Interviewer: The binder covers a mostly helical surface, part charged and part hydrophobic, on a nucleotidyltransferase domain-containing protein from unclassified Elusimicrobiota.

The target sequence: MNDSEKLKEQTGIIIKTVLKYYPDVQAVYLFGSHGSADERPDSDIDIAVLFSPPSAGRIGALSMSDLKFELEEALGRKADVVNLRLMNTIFQKEIIEADERIYCADEYRADEFEMLTISKYQRLNEERRGIIDSVLAGGNFYNL

The starting minibinder, 63 residues long: MSSLLYEIFKTLGSFKDKELSKKLKREFYKEYREKKKKDIDVESFLEKKLEKFEKLKEEEEKQ

Predicted structure:
């Protein structure tokens, strides 16, 4: 089985397991170095799960979840499973840039999250640019 | 992320009509994701979209 076929099989297991525990999940993303030329057979699989805003708050962290443990058993690998809406904007932007949305229940809702994240990150960049310009004009560089 | 993508969101975010801005962002993002899936020249697509949205912003400022 080549690496592409192995990734497809693992992707199917991930999606099925996520849906078993959270049938109302909005999207599932892969991130990190899995499937790359640098991936080792025993490397962790990094998974981000997108819930609706109220569900994200109710569910909380997934680091000790039954989902994480069943994924590890089914894949034979360690899994890092994160609740994407609870992460900071920079982390969310990086997952969107990796562009490995392996499951999407509703493109409308998933795209809404991605657009909101891009908008938030764009505004953060504008704020940092204003601070940098002020520092270059004699402002306080150390408060960045 | 492409600097053109940020400029598009900056331009659309500057619209006074927030419902129009939301609609344009959504229509744009759906098309953007389709272009990325097809591995079509995304940079040229973004350049054309930015030009279009800048013109629409200018029209909003005339009203």
């Amino acid at each position: 089985m080549n690496d592409s076929e192995k990734l497809k099989e693992q992707t199917g297991i991930i999606i099925k397991t996520v849906l078993k525990y959270y049938p109302d999940v909005q999207a599932v993303y892969l991130f990190g170095s899995h499937g790359s030329a640098d991936e080792r057979p025993d490397s962790d699989i990094d998974i981000a799960v997108l819930f609706s805003p109220p569900s994200a708050g109710r569910i909380g962290a997934l680091s000790m979840s039954d989902l994480k443990f069943e994924l590890e058993e089914a894949l034979g690998r360690k899994a890092d499973v994160v609740n994407l809406r609870l992460m900071n904007t920079i982390f969310q932007k990086e997952i969107i840039e990796a562009d490995e949305r392996i499951y999407c229940a509703d493109e409308y809702r998933a795209d809404e999250f991605e657009m909101l994240t891009i908008s938030k990150y764009q505004r953060l960049n504008e704020e940092r640019r204003g601070i940098i310009d002020s520092v270059l004009a004699g402002g306080n560089f150390y408060n960045l | 992320m492409s600097s053109l993508l940020y400029e598009i969101f900056k331009t659309l975010g500057s619209f006074k009509d927030k419902e129009l801005s939301k609609k344009l962002k959504r229509e744009f993002y759906k098309e953007y994701r389709e272009k990325k899936k097809k591995d079509i020249d995304v940079e040229s697509f973004l350049e054309k979209k930015l030009e279009k949205f800048e013109k629409l912003k200018e029209e909003e400022e005339k009203q």

How do they meet?

Designer: Every structure and binding outcome here comes from prediction, not measurement. The binder's N-terminus lies near target Glu97, and its first helix runs along target Met115, Ile118 and Gln122. Its second helix faces target Asp111, Glu112, Glu114 and the loop residue Asp99. Each trial makes substitutions in the working design, the best binder so far.

Interviewer: Is arginine 33 to tyrosine likely to harm binding?

Designer: Yes, likely very harmful. On the second helix, binder Arg33 forms salt bridges with target Asp99, Asp111 and Glu114. The variant has no reliable pose, probably because tyrosine cannot offset that cluster's negative charge.

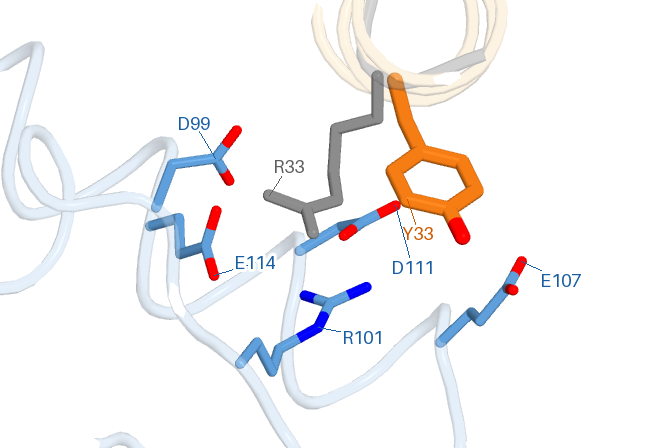
Arginine 33 to tyrosine is overlaid on the earlier pose, old side chain gray and new orange, with target Asp99, Asp111 and Glu114 in blue. In every panel, a dashed line is a polar contact in that particular model; the text goes by what most predictions agree on, which may be fewer bonds.

Interviewer: Assess whether arginine 33 to glycine damages binding.

Designer: It does; predicted binding suffers badly. Glycine has no side chain to reach the acidic cluster and may also loosen the helix. The binder's placement becomes uncertain.

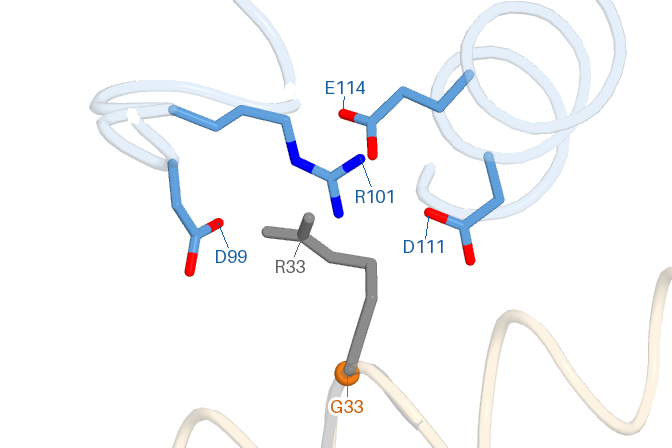
Arginine 33 to glycine is overlaid on the earlier pose beside target Asp99, Asp111 and Glu114.

Interviewer: Any binding penalty from lysine 36 to glutamate?

Designer: Yes, a large predicted penalty. Binder Lys36, a turn beyond Arg33, makes a salt bridge with target Asp99. Glutamate presumably turns attraction into repulsion, and no convincing complex emerges.

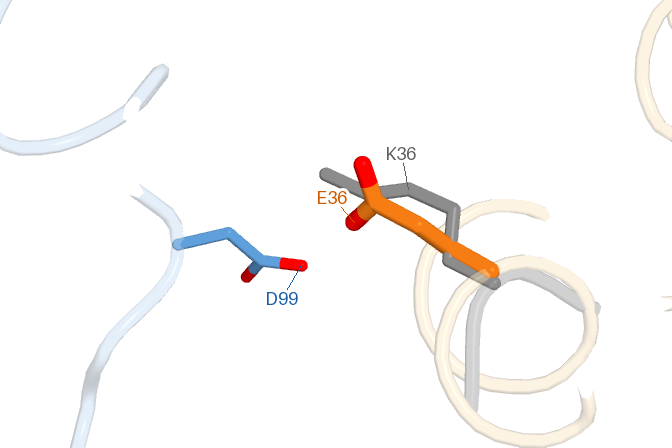
Lysine 36 to glutamate is overlaid on the earlier pose beside target Asp99.

Interviewer: With lysine 25 to methionine, tyrosine 29 to phenylalanine and lysine 37 to isoleucine, does the binder retain less affinity?

Designer: Yes, far less is predicted. Binder Tyr29 lies against target Asp111, Glu114, Met115 and Ile118, hydrogen-bonding to Glu114, while both lysines only graze the target. The lost hydroxyl is a suspect, but the substitutions come together and leave no dependable pose.

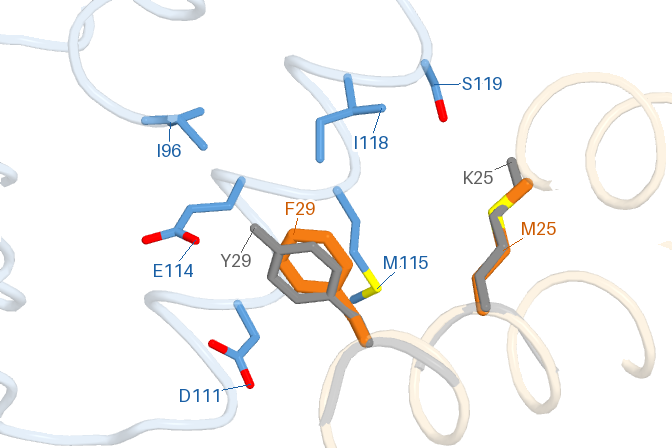
Tyrosine 29 to phenylalanine and lysine 25 to methionine are overlaid on the earlier pose near target Glu114, Met115 and Ser119.

Interviewer: Is tyrosine 29 to glutamate likely to be harmful?

Designer: Yes, likely severely so. The variant cannot be placed reliably. Glutamate removes the ring covering target Met115 and Ile118, and would put negative charge beside target Asp111 and Glu114.

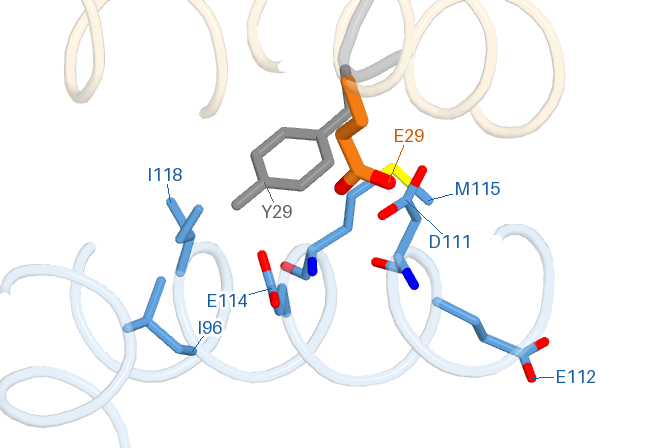
Tyrosine 29 to glutamate is overlaid on the earlier pose near target Asp111, Glu114, Met115 and Ile118.

Interviewer: Assess whether phenylalanine 9 to tyrosine damages binding.

Designer: It does; modelled binding falls sharply. On the first helix, binder Phe9 nestles against target Met115, Ile118 and Ser119. An added hydroxyl may be hard to bury in this largely nonpolar spot, though the new pose is too uncertain to tell.

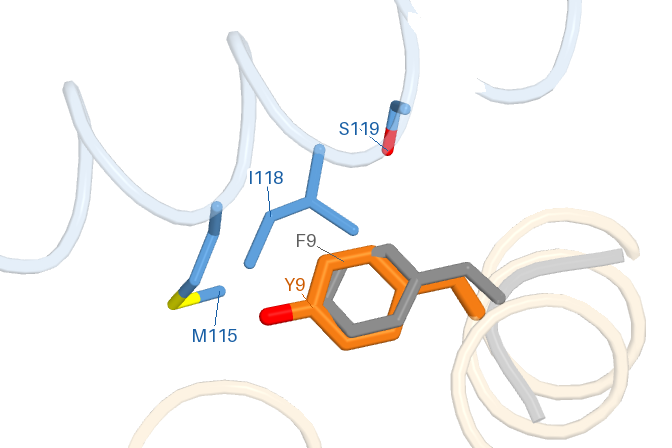
Phenylalanine 9 to tyrosine is shown with target Met115, Ile118 and Ser119.

Interviewer: Any penalty from lysine 22 to tyrosine?

Designer: None; it's a predicted bonus. Binder Lys22, on the second helix, has no lasting target contact. Tyrosine hydrogen-bonds to target Glu112 and rests on Met115, while binder Arg26 gains packing against target Glu112. A ring with a polar tip seems suited to this border between acidic and hydrophobic surface. This becomes the working design.

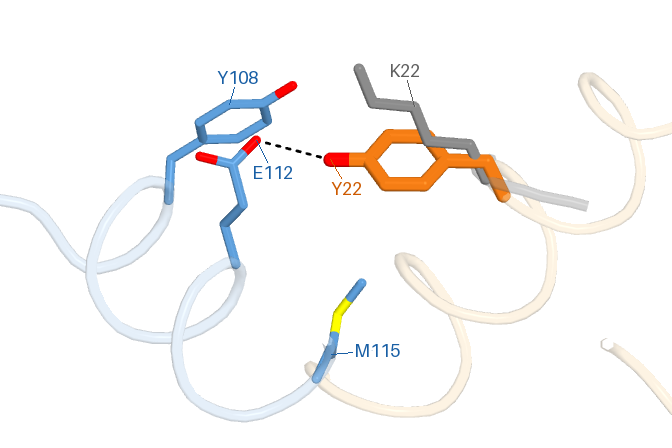
Lysine 22 to tyrosine is shown with target Tyr108, Glu112 and Met115.

Interviewer: With methionine 1 to phenylalanine, arginine 26 to serine and lysine 30 to arginine, does the binder retain less affinity?

Designer: No, it is predicted to hold more. Binder Phe1 keeps methionine's contacts with target Ile96, Glu97 and Ile118 and also touches Lys93. Binder Ser26 gives up arginine's salt bridge to target Glu112 and hydrogen bond to the Tyr108 backbone. Position 30 still only brushes target Asp111, while binder Lys25 settles onto target Met115. These mixed changes don't readily explain the gain, but all three substitutions carry forward.

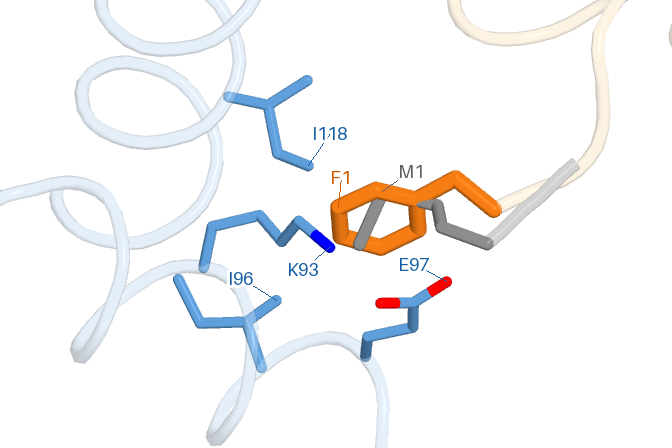
Methionine 1 to phenylalanine is shown with target Lys93, Ile96, Glu97 and Ile118.

Interviewer: Is serine 26 to leucine likely to be harmful?

Designer: No, likely beneficial. Binder Ser26 hardly reaches target Met115, whereas leucine fits against Tyr108, Glu112 and Met115. It plausibly fills space that serine leaves open, and it favors a helix. Binder Leu5 and Tyr6 also gain contact with target Ile118, and binder Arg30 forms a salt bridge with target Asp111. Leu26 joins the working design.

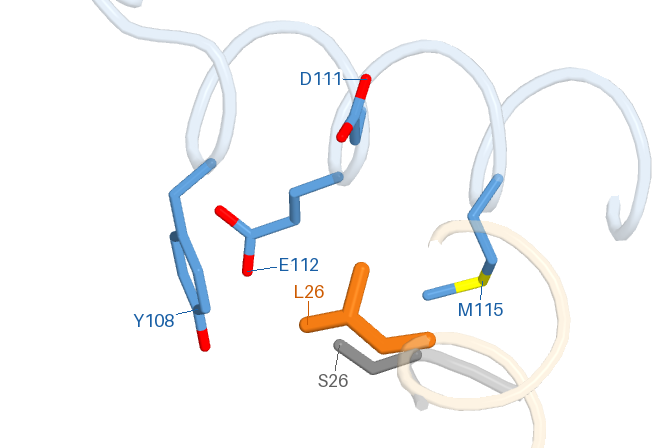
Serine 26 to leucine is shown with target Tyr108, Glu112 and Met115.

Interviewer: Assess whether phenylalanine 1 to methionine, tyrosine 6 to leucine and lysine 10 to serine together damage binding.

Designer: They don't; computed binding is about stable. Binder Met1 loses target Ile96, and binder Leu6 keeps target Tyr121 and Gln122 but loses Ile118. Binder Ser10 replaces a salt bridge to target Glu126 with a hydrogen bond. The remaining contacts apparently suffice, but the working design stays unchanged.

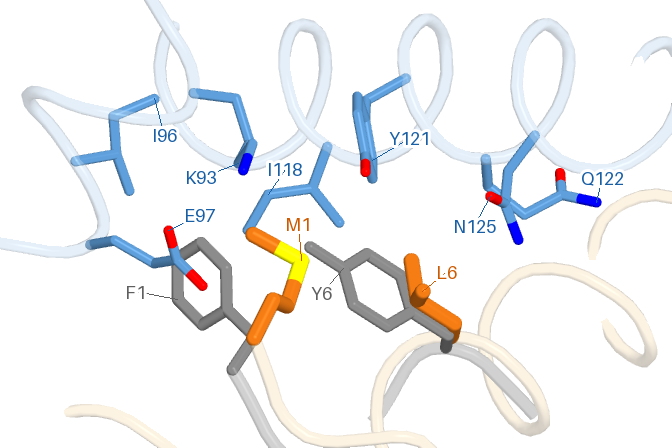
Phenylalanine 1 to methionine and tyrosine 6 to leucine are shown with target Glu97, Ile118, Tyr121 and Gln122.

Interviewer: Any penalty from arginine 33 to glutamate?

Designer: Yes, a heavy one is expected. Where arginine pairs with target Asp99, Asp111 and Glu114, another carboxylate would probably be repelled. No trustworthy pose results.

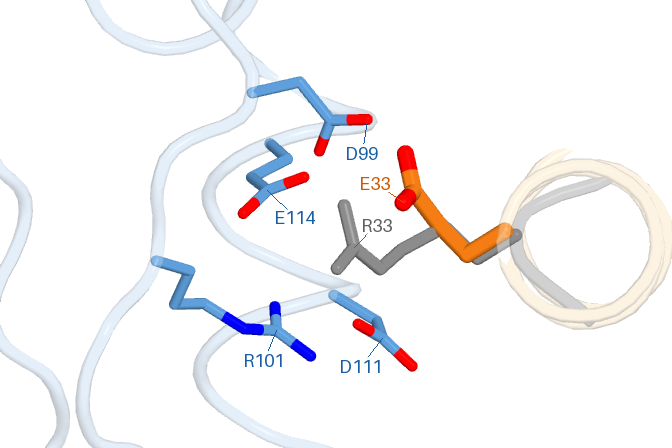
Arginine 33 to glutamate is overlaid on the earlier pose beside target Asp99, Asp111 and Glu114.

Interviewer: With phenylalanine 1 to methionine alone, does the binder retain less affinity?

Designer: No, predicted affinity is about the same. Methionine loses target Ile96 and gains Tyr121, keeping Lys93, Ile118 and the backbone hydrogen bond to Glu97. Binder Tyr6 trades packing on target Ile118 and Tyr121 for hydrogen bonds to Asn125 and Glu126. Either hydrophobic residue seems to serve at the terminus, and Phe1 stays.

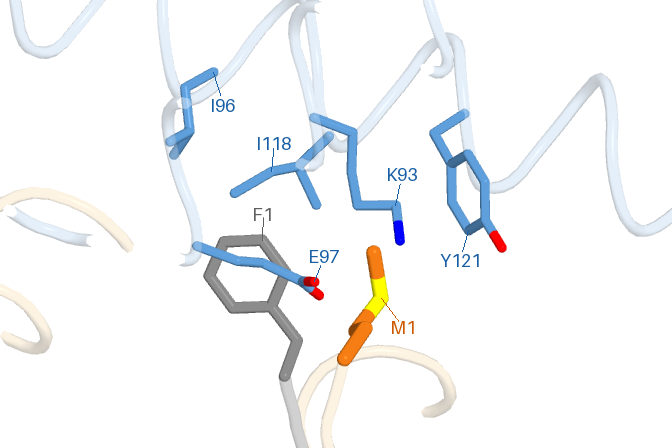
Phenylalanine 1 to methionine is shown with target Lys93, Glu97, Ile118 and Tyr121.

Interviewer: Is tyrosine 29 to lysine likely to be harmful?

Designer: Yes, likely very harmful, and the pose is unreliable. Despite the nearby target acids, positive charge fares poorly here just as negative does. That suggests the site needs tyrosine's ring packing, its hydrogen bond to target Glu114, or both.

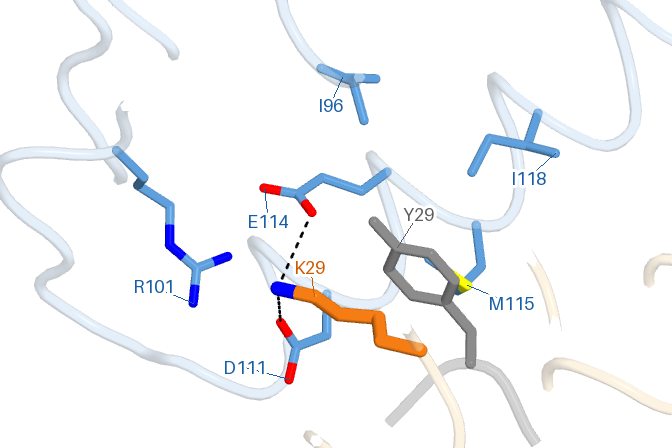
Tyrosine 29 to lysine is shown with target Asp111, Glu114, Met115 and Ile118.

Interviewer: Assess whether leucine 5 to glutamate, tyrosine 22 to phenylalanine and arginine 30 to proline damage binding.

Designer: They do; predicted binding suffers greatly, with no credible placement. Glutamate would bring charge to target Ile118, and phenylalanine cannot hydrogen-bond to target Glu112. Proline removes the salt bridge to target Asp111 and may kink the second helix. Any of these could contribute.

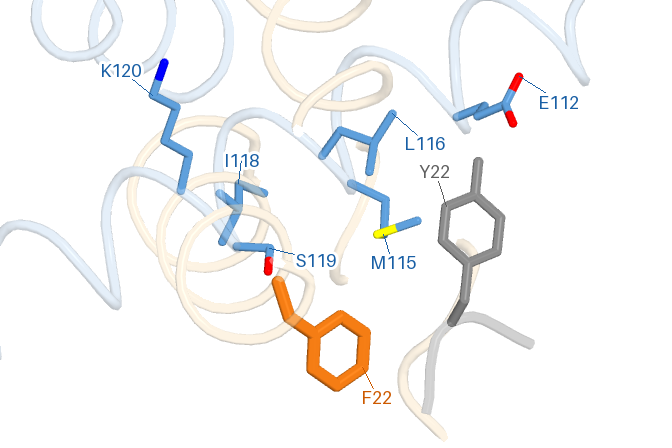
Tyrosine 22 to phenylalanine is overlaid on the earlier pose near target Glu112, Met115 and Leu116.

Interviewer: Any penalty from leucine 5 to alanine, tyrosine 6 to phenylalanine and arginine 33 to histidine?

Designer: Yes, a predicted penalty. Binder positions 5, 6 and 29 lose target Ile118. Binder His33, shorter than arginine and mostly neutral, only skims the acidic cluster. Lost packing and lost salt bridges may both matter.

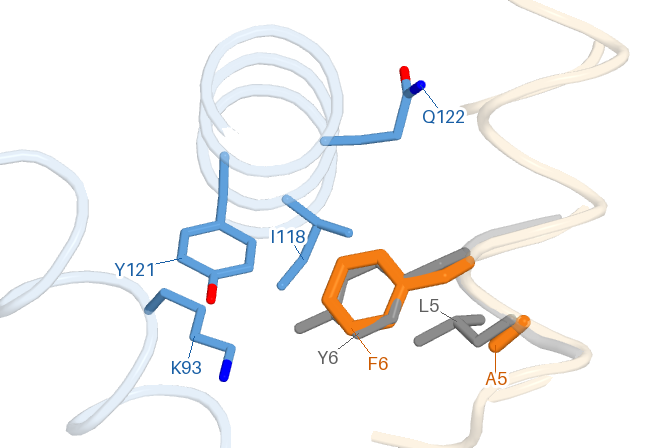
Tyrosine 6 to phenylalanine and leucine 5 to alanine are shown with target Ile118, Tyr121 and Gln122.

Interviewer: With tyrosine 6 to phenylalanine alone, does the binder retain less affinity?

Designer: No, modelled affinity is about the same. Either ring contacts target Ile118, Tyr121 and Gln122, so the hydroxyl looks dispensable, and the previous trial's loss more likely involves position 5 or 33. The working design keeps Tyr6.

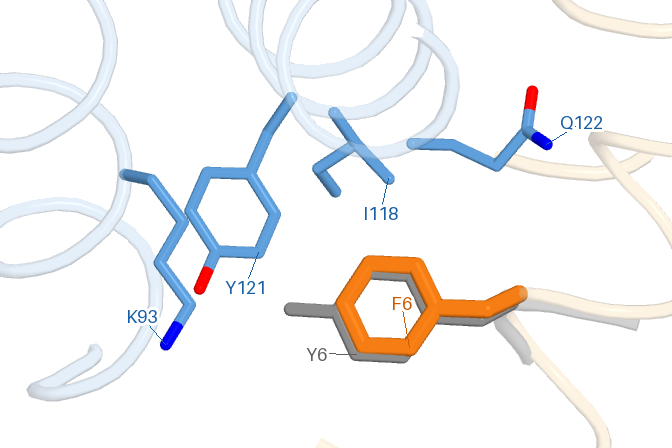
Tyrosine 6 to phenylalanine is shown with target Ile118, Tyr121 and Gln122.

Interviewer: Are lysine 10 to tyrosine, lysine 25 to tyrosine and arginine 30 to lysine likely to be harmful?

Designer: Yes, likely very harmful. Binder Tyr10 still touches target Gln122 and Glu126 but forms no salt bridge. Binder Tyr25 keeps target Met115 but loses the hydrogen bond to Ser119. Binder Lys30 loses target Tyr108 and the salt bridge to Asp111. These polar losses may add up, though no single substitution can be blamed, and none is kept.

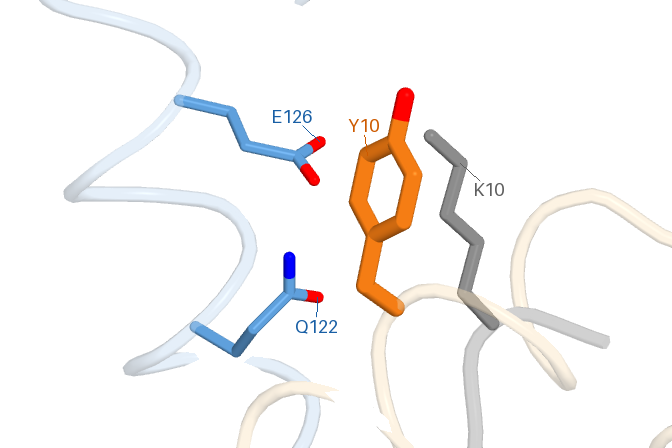
Lysine 10 to tyrosine is shown with target Gln122 and Glu126.

Interviewer: Which design comes out best overall?

Designer: The one carrying methionine 1 to phenylalanine, lysine 22 to tyrosine, arginine 26 to leucine and lysine 30 to arginine. It is predicted to bind far better than the start, with a confidently modelled interface.

Its sequence: FSSLLYEIFKTLGSFKDKELSYKLKLEFYREYREKKKKDIDVESFLEKKLEKFEKLKEEEEKQ

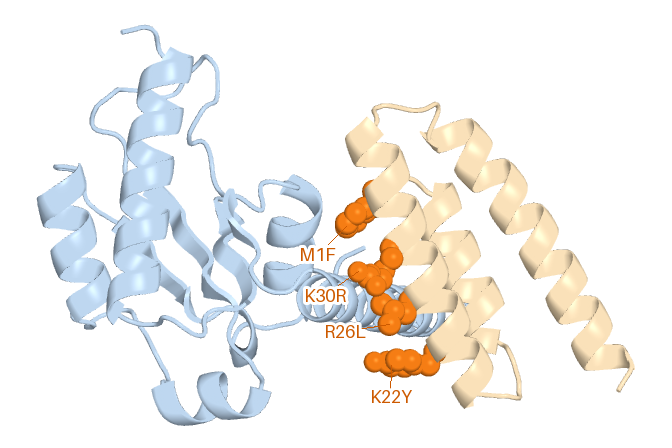
The final complex shows the target in pale blue and the binder in pale orange, with side chains that differ from the start as orange spheres.

Interviewer: What does this target want from a binder?

Designer: The predictions favor hydrophobic cover over target Met115 and Ile118, with positive charge facing the neighboring acids. On the binder, that means phenylalanine at 9, tyrosine at 29, arginine at 33 for target Asp99, Asp111 and Glu114, and lysine at 36 for Asp99. Binder Tyr22 and Leu26 extend the packing around target Glu112 and Met115, and binder Arg30 can pair with target Asp111. Binder position 1 accepts methionine or phenylalanine, and position 6 tyrosine or phenylalanine.

They disfavor acids at binder positions 29, 33 and 36, uncharged replacements for Arg33, lysine at 29 and a hydroxyl on Phe9. On the weaker evidence of combined substitutions, they also favor keeping binder Leu5 and the polar contacts of Lys25 and Arg30, and leaving proline out of the second helix.